# Antibody Fv variants against an eL8/eL30/eS12/Gadd45 domain protein

The target is a eukaryotic protein containing a ribosomal protein eL8/eL30/eS12/Gadd45 domain.

Target sequence: MRSGKVALGLKQTVKNLRANKAKMIIIASNTPALTKSEIEYYSMLAKTPVHHFAGSNNDLGTACGKYFRVSVLAVLDAGDSDILRSTAE

Starting Fv: VH: EVQLVQSGAEVKKPGSSVKVSCKASGYSFRYSIFSWVRQAPGQGLEWMGEIFLILDTLWYAQKFQGRVTITADESTSTAYMELSSLRSEDTAVYYCAREPLGLSVPFAYWGQGTLVTVSS VL: NFMLTQPHSVSESPGKTVTISCTRSSGDIGSTEVQWYQQRPGSAPTTVIYKNNKRPSGVPDRFSGSIDSSSNSASLTISGLKTEDEADYYCQSWDDSLKSFVFGGGTKLTVL

This is the structural model for those sequences.
Amino acid sequence: MRSGKVALGLKQTVKNLRANKAKMIIIASNTPALTKSEIEYYSMLAKTPVHHFAGSNNDLGTACGKYFRVSVLAVLDAGDSDILRSTAE
Amino acid sequence: EVQLVQSGAEVKKPGSSVKVSCKASGYSFRYSIFSWVRQAPGQGLEWMGEIFLILDTLWYAQKFQGRVTITADESTSTAYMELSSLRSEDTAVYYCAREPLGLSVPFAYWGQGTLVTVSS
Amino acid sequence: NFMLTQPHSVSESPGKTVTISCTRSSGDIGSTEVQWYQQRPGSAPTTVIYKNNKRPSGVPDRFSGSIDSSSNSASLTISGLKTEDEADYYCQSWDDSLKSFVFGGGTKLTVL
């Protein structure tokens, strides 16, 4: 099952943040502090909103339809202007 | 303005089903997590499940697995919860709650609640 | 899986400080994040603390949250109590083994 365009994992997330292609970042609750700091840094530079998911990387992996854990992902296809209005308000 | 407006109170017989709606305004609808929480009279809060729209993922509390169905209709910006095989102990106020993505505040907004009474 | 245990009721005078505890029965309280909700009679709950100690926009700074690993508990502290603070308060956390949110049993705060 696939829902929108996402890039999974730290490397792909950083790549898409640096390219200013990420519309939102989703981070699992048990993501290591060093990884969180790196993502927060790139997200701040790109002005990309970060969603802290309540579930673990196991839960996020399952939510993405994967058999492996996902600590972080980038949402690449947010739709039009709705995401900007939601985060700005 | 962010609002969650739920459908009206219902009286149901044991063995039937109820479907409660939750119409959301403000924020992008699909960039949200919608949760359902119930509260029996004089009792505490009980989480039933949630839908993570952008990932198209559902979680259900074990207690309700097999009886609860959570859905959403993006075209009408409405989330739904259907509870089947109703019993008298299902009498409760049913709340929807919303977490817009990016806000990272679980259950940031709550609907007004829908009283469902199951009586013989 | 775990339970979150709260005192059934607490009371305190206006202007004073009250602390409501939330004790986790198994596993480390610090392994997940704790939220706190206020529910006035006849109303829907509202979030007053999330991620252990953060306040949503519009929640007064007299509301604070904390975690104590030694007692395996979370606490909601309300200073400068007002009569409008009289409500039921619930703690909540995610249980990864159940893939579910767990609420505490609730605490009735009376402001005398």

The target site combines strand residues (M24, I26, H51, H52, V75), a loop from F53 to S56, and a helix bearing D59, A63 and C64. Binder residues are marked VH or VL, and numbering is sequential along each chain. Every structure and outcome here is computed, and none is measured.

## 1. VL W94Y

VL W94, in CDR-L3, rests against target G55 and hydrogen-bonds to D59. The variant's predicted affinity rises above that of the starting design.

Tyrosine keeps both contacts and adds target A54, while the VH G102 backbone gains a hydrogen bond to target H51. VH W59 loses target D59, and VL K51 loses target H52. The smaller aromatic ring may fit this loop better. The variant becomes the baseline, the design on which further swaps are made.

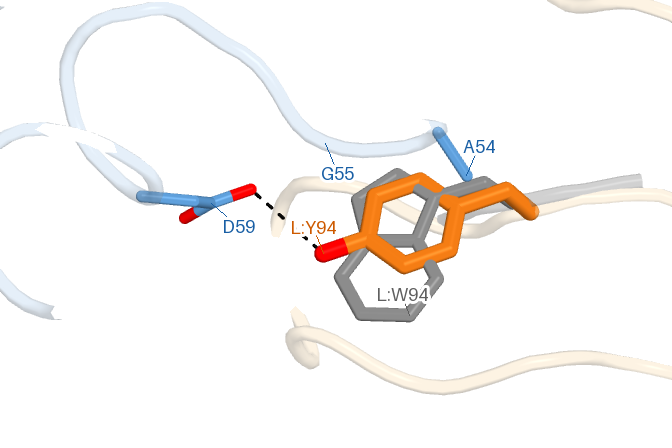
VL W94Y beside target A54, G55 and D59, with the old side chain gray, the new one orange and target residues blue. These views use one predicted model apiece and draw its polar contacts as dashes; the description keeps to bonds found in a majority of the models.

## 2. VH G102S

VH G102, in CDR-H3, hydrogen-bonds to target H51 through its backbone. In this binder, the swap boosts predicted binding.

Serine only grazes target M24, P49 and V50, but the pose shifts and the VH L101 backbone takes over the bond to target H51. The benefit may come from a change in loop shape. The swap is carried forward.

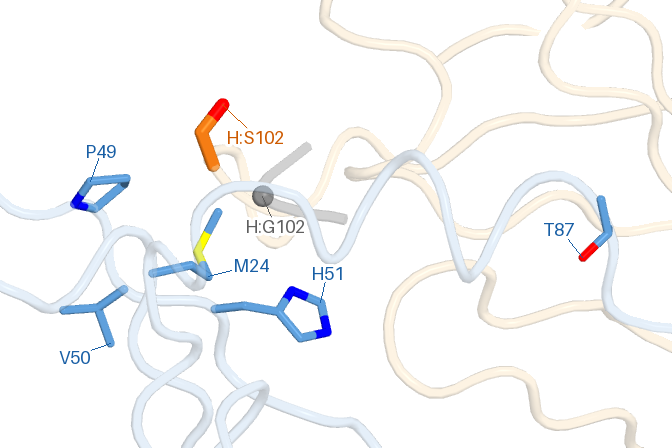
VH G102S with target M24, P49, V50, H51 and T87.

## 3. VH W59Y + VH E99H

VH W59, in CDR-H2, lies against target F53 and A63, and VH E99, in CDR-H3, against target H51. The computed effect of the pair is a large drop in binding.

The variant cannot be placed reliably on the target. A smaller ring may cover target F53 poorly, or histidine may suit target H51 less than glutamate does, but the two effects cannot be separated. The baseline stands.

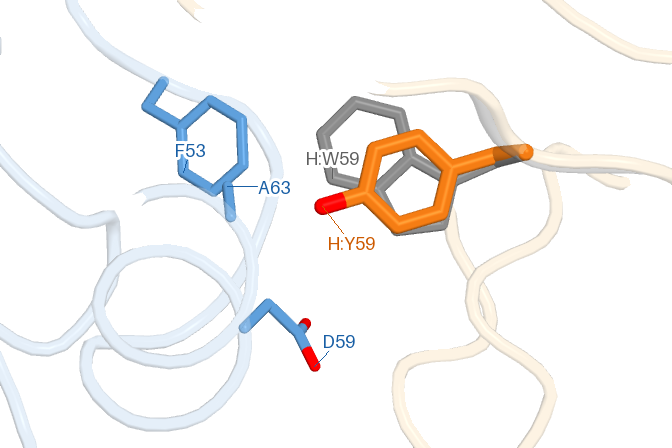
VH W59Y, overlaid on the baseline pose, with target F53, D59 and A63.

## 4. VH R30H

In the baseline, VH R30 of CDR-H1 makes no persistent contact with the target. The variant is predicted to bind about as well as the baseline.

Histidine finds no lasting partner either, which probably explains why the exchange matters so little. Arginine stays.

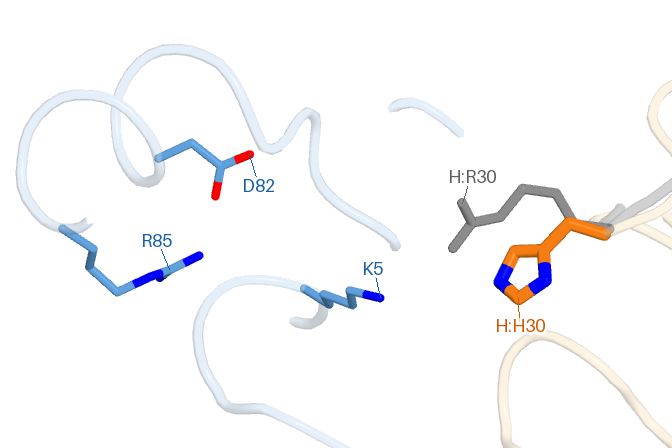
VH R30H with target K5, D82 and R85.

## 5. VH I33L + VL D96P

VH I33, in CDR-H1, brushes target H51. VL D96, in CDR-L3, hydrogen-bonds to the backbone and side chain of target S56 and sits near the like-charged D59. Modelled binding moves downward.

Leucine still brushes target H51, while proline makes no stable contact. The pose shifts: VH F52 leaves target H51, and VH L55 moves from target I26 to C64. Losing hydrogen bonds without replacement may be the cost, though the leucine could also contribute. Neither swap is kept.

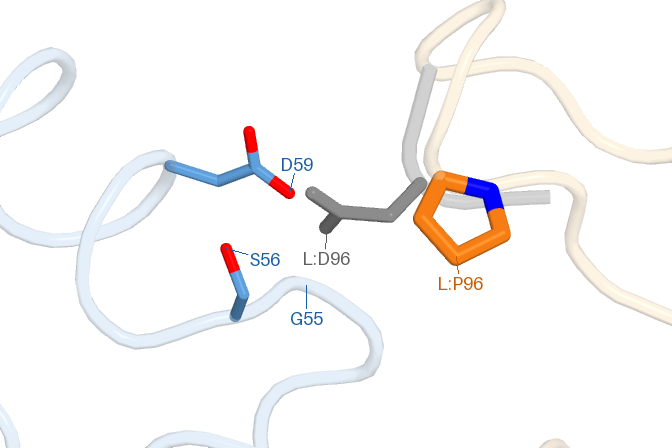
VL D96P with target G55, S56 and D59.

## 6. VH F52K + VL D96S

VH F52, in CDR-H2, nestles against target I26, H51 and F53, while VL D96 bonds to target S56 near D59. The variant's predicted affinity sinks far below the baseline.

No dependable pose emerges. A charged lysine on a largely nonpolar patch is a plausible cause, although this trial does not isolate it. The baseline is unchanged.

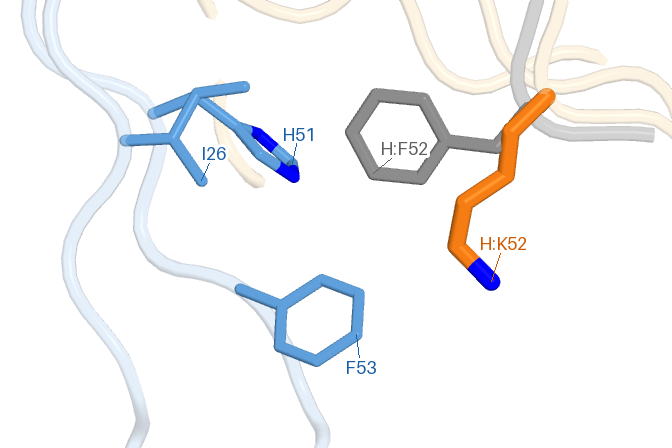
VH F52K with target I26, H51 and F53.

## 7. VH Y31I + VH S104R

VH Y31, in CDR-H1, leans on target M24. VH S104, in CDR-H3, touches target H52 and hydrogen-bonds to the backbone of V50 and H52. Together, the swaps sharply reduce predicted binding.

The new contacts are too uncertain to read. Arginine may be too bulky for a position so near the target backbone, and isoleucine may lack tyrosine's reach. Both are dropped.

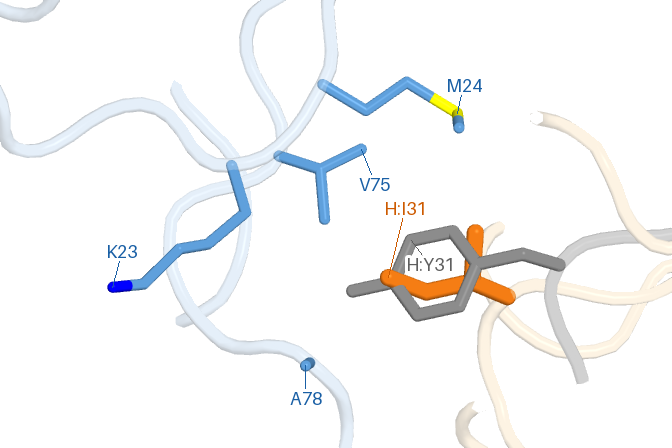
VH Y31I with target K23, M24, V75 and A78.

## 8. VH E99D + VH S102F

Within CDR-H3, VH E99 contacts target H51, and VH S102 skims target M24, P49 and V50. The expected effect of the pair is weaker binding than the baseline.

The shorter aspartate hardly reaches target H51, and phenylalanine meets target T87. The pose shifts, bringing VH L55 onto target A63. Either the lost reach or the added bulk could unsettle CDR-H3. The baseline stands.

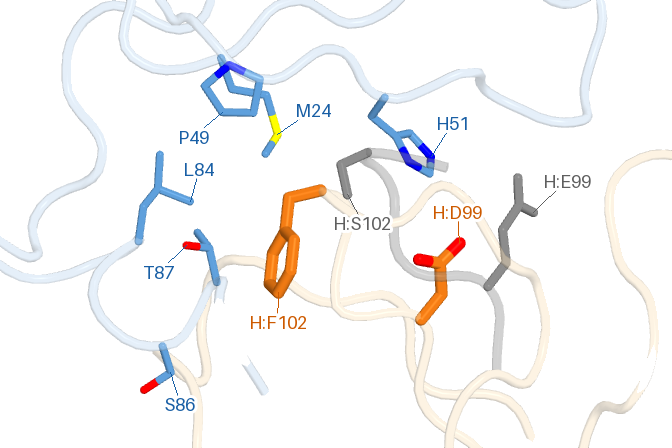
VH E99D + VH S102F with target M24, P49, H51, L84, S86 and T87.

## 9. VH T57S + VL D96S

VH T57, in CDR-H2, touches target A63 and hydrogen-bonds to its backbone. VL D96 bonds to target S56, close to the acidic D59. Relative to the baseline, the variant is predicted to bind better.

VH S57 stays against target A63 without the hydrogen bond, and VL S96 bonds to target D59 instead of S56. VH W59 and VL Y94 close in on target D59 as VL K99 loses its packing there. VH L55 gains target C64, and VH W59 leaves target A63. Replacing charge repulsion with a hydrogen bond is a likely benefit, but the credit belongs to the pair. Both swaps join the baseline.

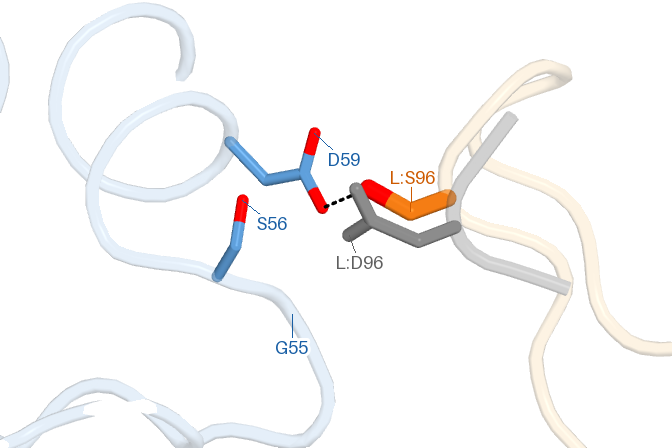
VL D96S with target G55, S56 and D59.

## 10. VH I54E + VH S104G

VH I54, in CDR-H2, sits against target V75, and VH S104 touches target H52 and bonds to its backbone. Modelled binding moves steeply downward.

The variant has no trustworthy placement. Glutamate brings charge to a hydrophobic contact, and glycine removes a hydrogen-bonding hydroxyl, so either could be responsible. Neither is kept.

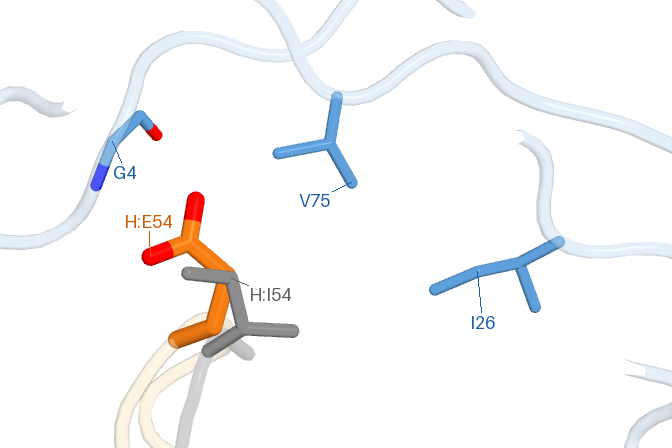
VH I54E, overlaid on the baseline pose, with target G4, I26 and V75.

## 11. VH I33H

VH I33 makes only glancing contact with target H51. The variant's predicted affinity falls below the baseline.

Histidine hydrogen-bonds to target H51 and contacts F53, and VH S104 also gains a bond to target H51. However, VH F52 loses target H51, VH W59 moves from target F53 to T62 and A63, and VL K99 loses target T62. The new bonds apparently do not repay the disturbed aromatic packing. Isoleucine stays.

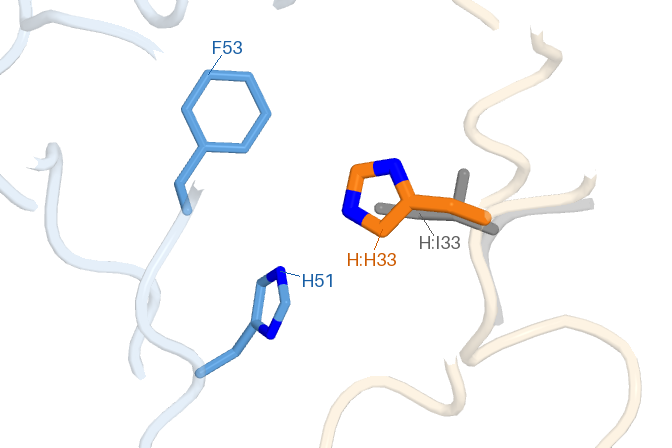
VH I33H with target H51 and F53.

## 12. VH I54V + VL Y94N

VH I54 contacts target V75, while VL Y94 covers target A54, G55 and D59 and hydrogen-bonds to D59. In this binder, the pair greatly reduces predicted binding.

Valine still reaches target V75, but asparagine makes only a bond to the backbone of target A54. VL K99 loses its salt bridge to target D59, VL F101 leaves target A54, and VH F52 leaves target H51. The pattern suggests that the ring supports its neighbours, though valine may share the blame. Both are dropped.

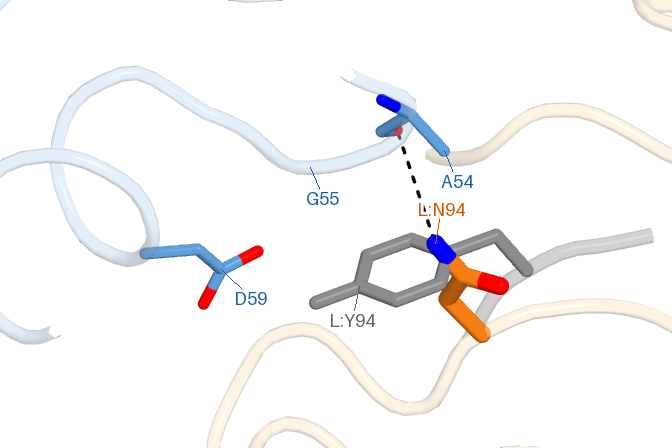
VL Y94N with target A54, G55 and D59.

## 13. VH S57L + VH L101H

VH S57 abuts target A63. VH L101, in CDR-H3, lies against target M24 and H51, with a backbone hydrogen bond to H51. The computed effect is a large loss of binding.

The pose is left unresolved. Leucine may crowd the target helix, and the more polar histidine may suit target M24 poorly. The baseline is unchanged.

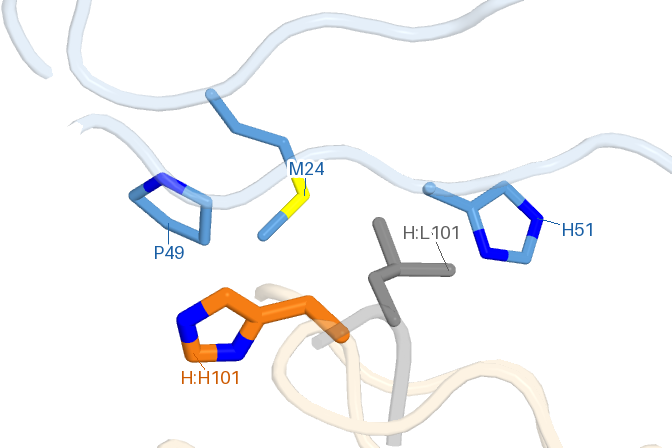
VH L101H, overlaid on the baseline pose, with target M24, P49 and H51.

## 14. VH I54L

VH I54 makes a hydrophobic contact with target V75. Relative to the baseline, the variant is predicted to bind far worse.

There is no reliable pose to explain so large a change. Leucine matches isoleucine in size and is similarly nonpolar, so the position of the branch may be what matters. Isoleucine stays.

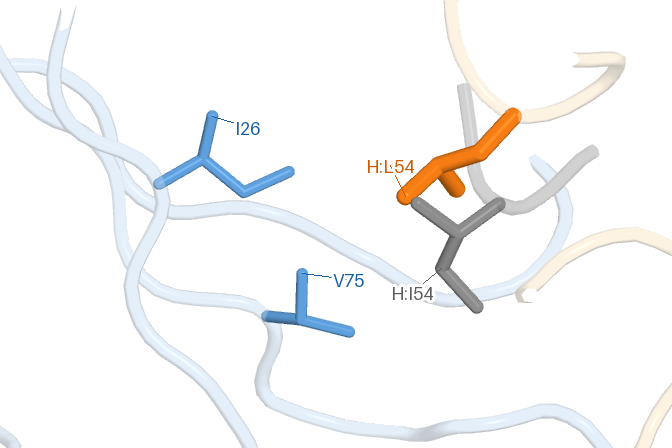
VH I54L with target I26 and V75.

## 15. VH D56E

VH D56, in CDR-H2, just reaches target S3. Modelled binding moves neither clearly up nor down.

Glutamate grazes target R2 and S3. The charge is conserved and the contact remains marginal, which probably makes the extra length unimportant. The swap is not kept.

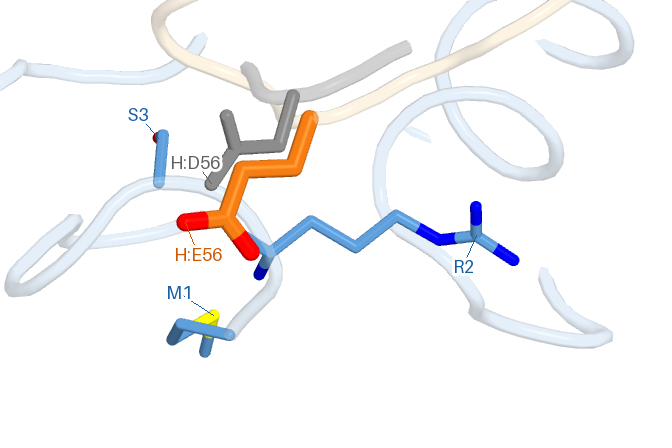
VH D56E with target M1, R2 and S3.

## 16. VH L101Q

VH L101 presses against target M24 and H51, and its backbone bonds to H51. The variant's predicted affinity sinks far below the baseline.

No convincing bound arrangement appears. Glutamine could in principle make the same backbone bond, so the likelier loss is leucine's nonpolar surface. That reading also fits the histidine variant in trial 13. Leucine stays.

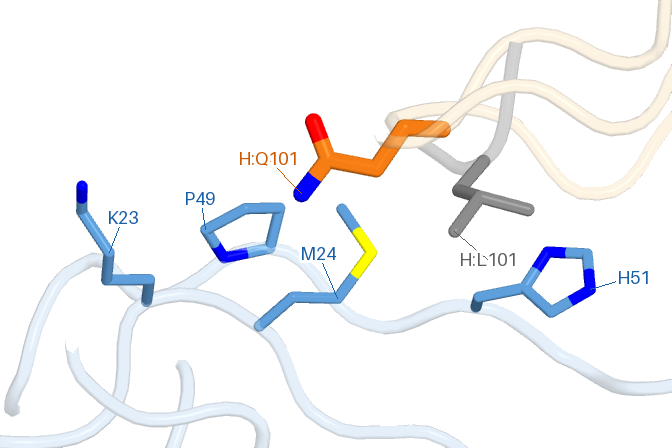
VH L101Q, overlaid on the baseline pose, with target K23, M24, P49 and H51.

## 17. VH I33T

VH I33 lies at the fringe of target H51. In this binder, the swap reduces predicted binding.

Threonine holds no consistent target contact. As with histidine, VH W59 slides from target F53 to T62 and A63, and VL K99 loses target T62. Isoleucine may therefore act indirectly, by keeping the tryptophan in position. The baseline stands.

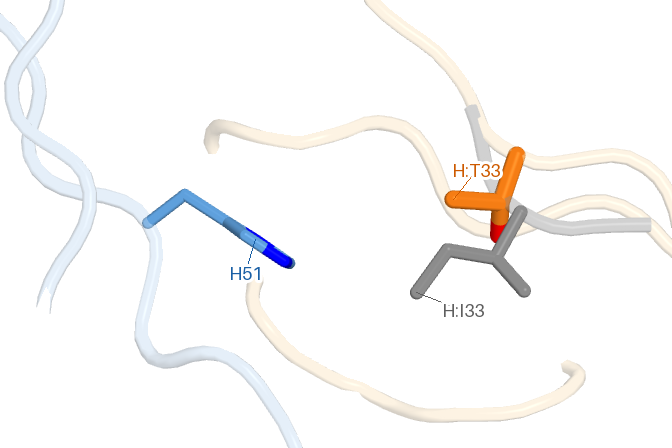
VH I33T with target H51.

## 18. VH S57D

VH S57 rests on target A63 in the helix. The expected effect of the swap is much weaker binding.

Aspartate still touches target A63, and VH R30 gains a bond to the backbone of target A78. However, VH W59 loses target F53, and VL K99 trades its salt bridge with target D59 for simple packing. A negative charge near a helix that already carries an acid may drive this rearrangement. Serine stays.

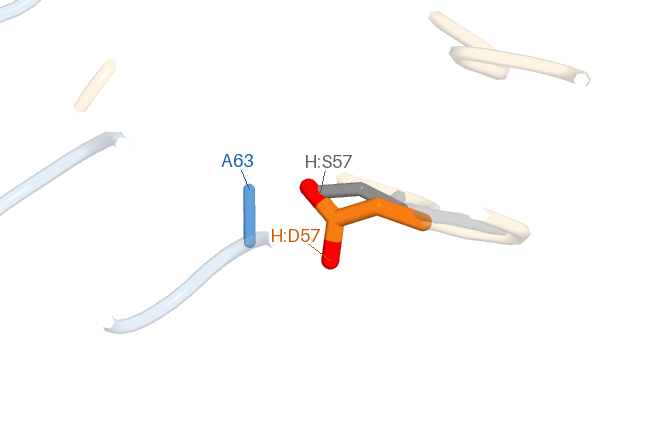
VH S57D with target A63.

## The best design and what the target wants

The best design is the trial 9 variant, carrying VH T57S + VH G102S + VL W94Y + VL D96S. It is predicted to bind far better than the start, and its interface is modelled with confidence.

Final Fv: VH: EVQLVQSGAEVKKPGSSVKVSCKASGYSFRYSIFSWVRQAPGQGLEWMGEIFLILDSLWYAQKFQGRVTITADESTSTAYMELSSLRSEDTAVYYCAREPLSLSVPFAYWGQGTLVTVSS VL: NFMLTQPHSVSESPGKTVTISCTRSSGDIGSTEVQWYQQRPGSAPTTVIYKNNKRPSGVPDRFSGSIDSSSNSASLTISGLKTEDEADYYCQSYDSSLKSFVFGGGTKLTVL

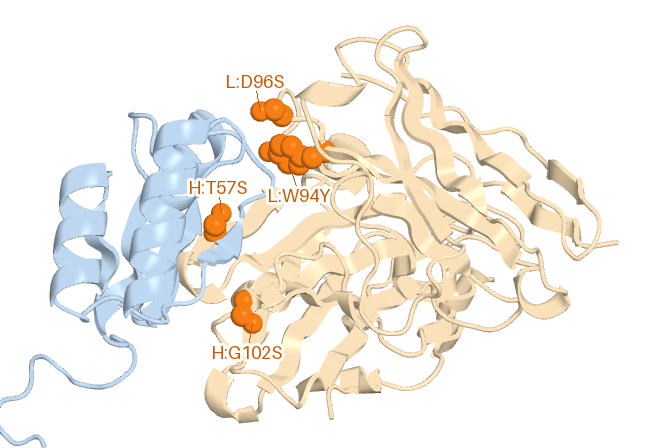
The whole final complex, with the target pale blue, the binder pale orange and side chains that differ from the start as orange spheres.

The predictions favor closely fitted hydrophobic and aromatic side chains over the target strands and adjoining loop: VH F52 on target I26, H51 and F53, VH I54 on target V75, VH L101 on target M24 and H51, VH Y31 on target M24 and V75, and VH W59 on target F53. They also favor a small hydroxyl side chain, VH S104, against the backbone of target H52. Single swaps support VH I54, VH L101 and the apparently indirect role of VH I33, while the case for the others rests on contacts and paired swaps.

Around target D59, the favored partners are aromatic VL Y94 and neutral VL S96 as hydrogen-bond donors, with positive VL K99 forming a salt bridge. Serine suits VH 57 beside target A63 and is preferred to glycine at VH 102. VH 30 and VH 56 tolerate the swaps tried, without gain.

The predictions argue against acids facing the target helix, polar or charged replacements at the hydrophobic contacts, and loss of the ring at VL 94. Even conservative swaps call for care: at VH 54, moving a single methyl group greatly weakens predicted binding.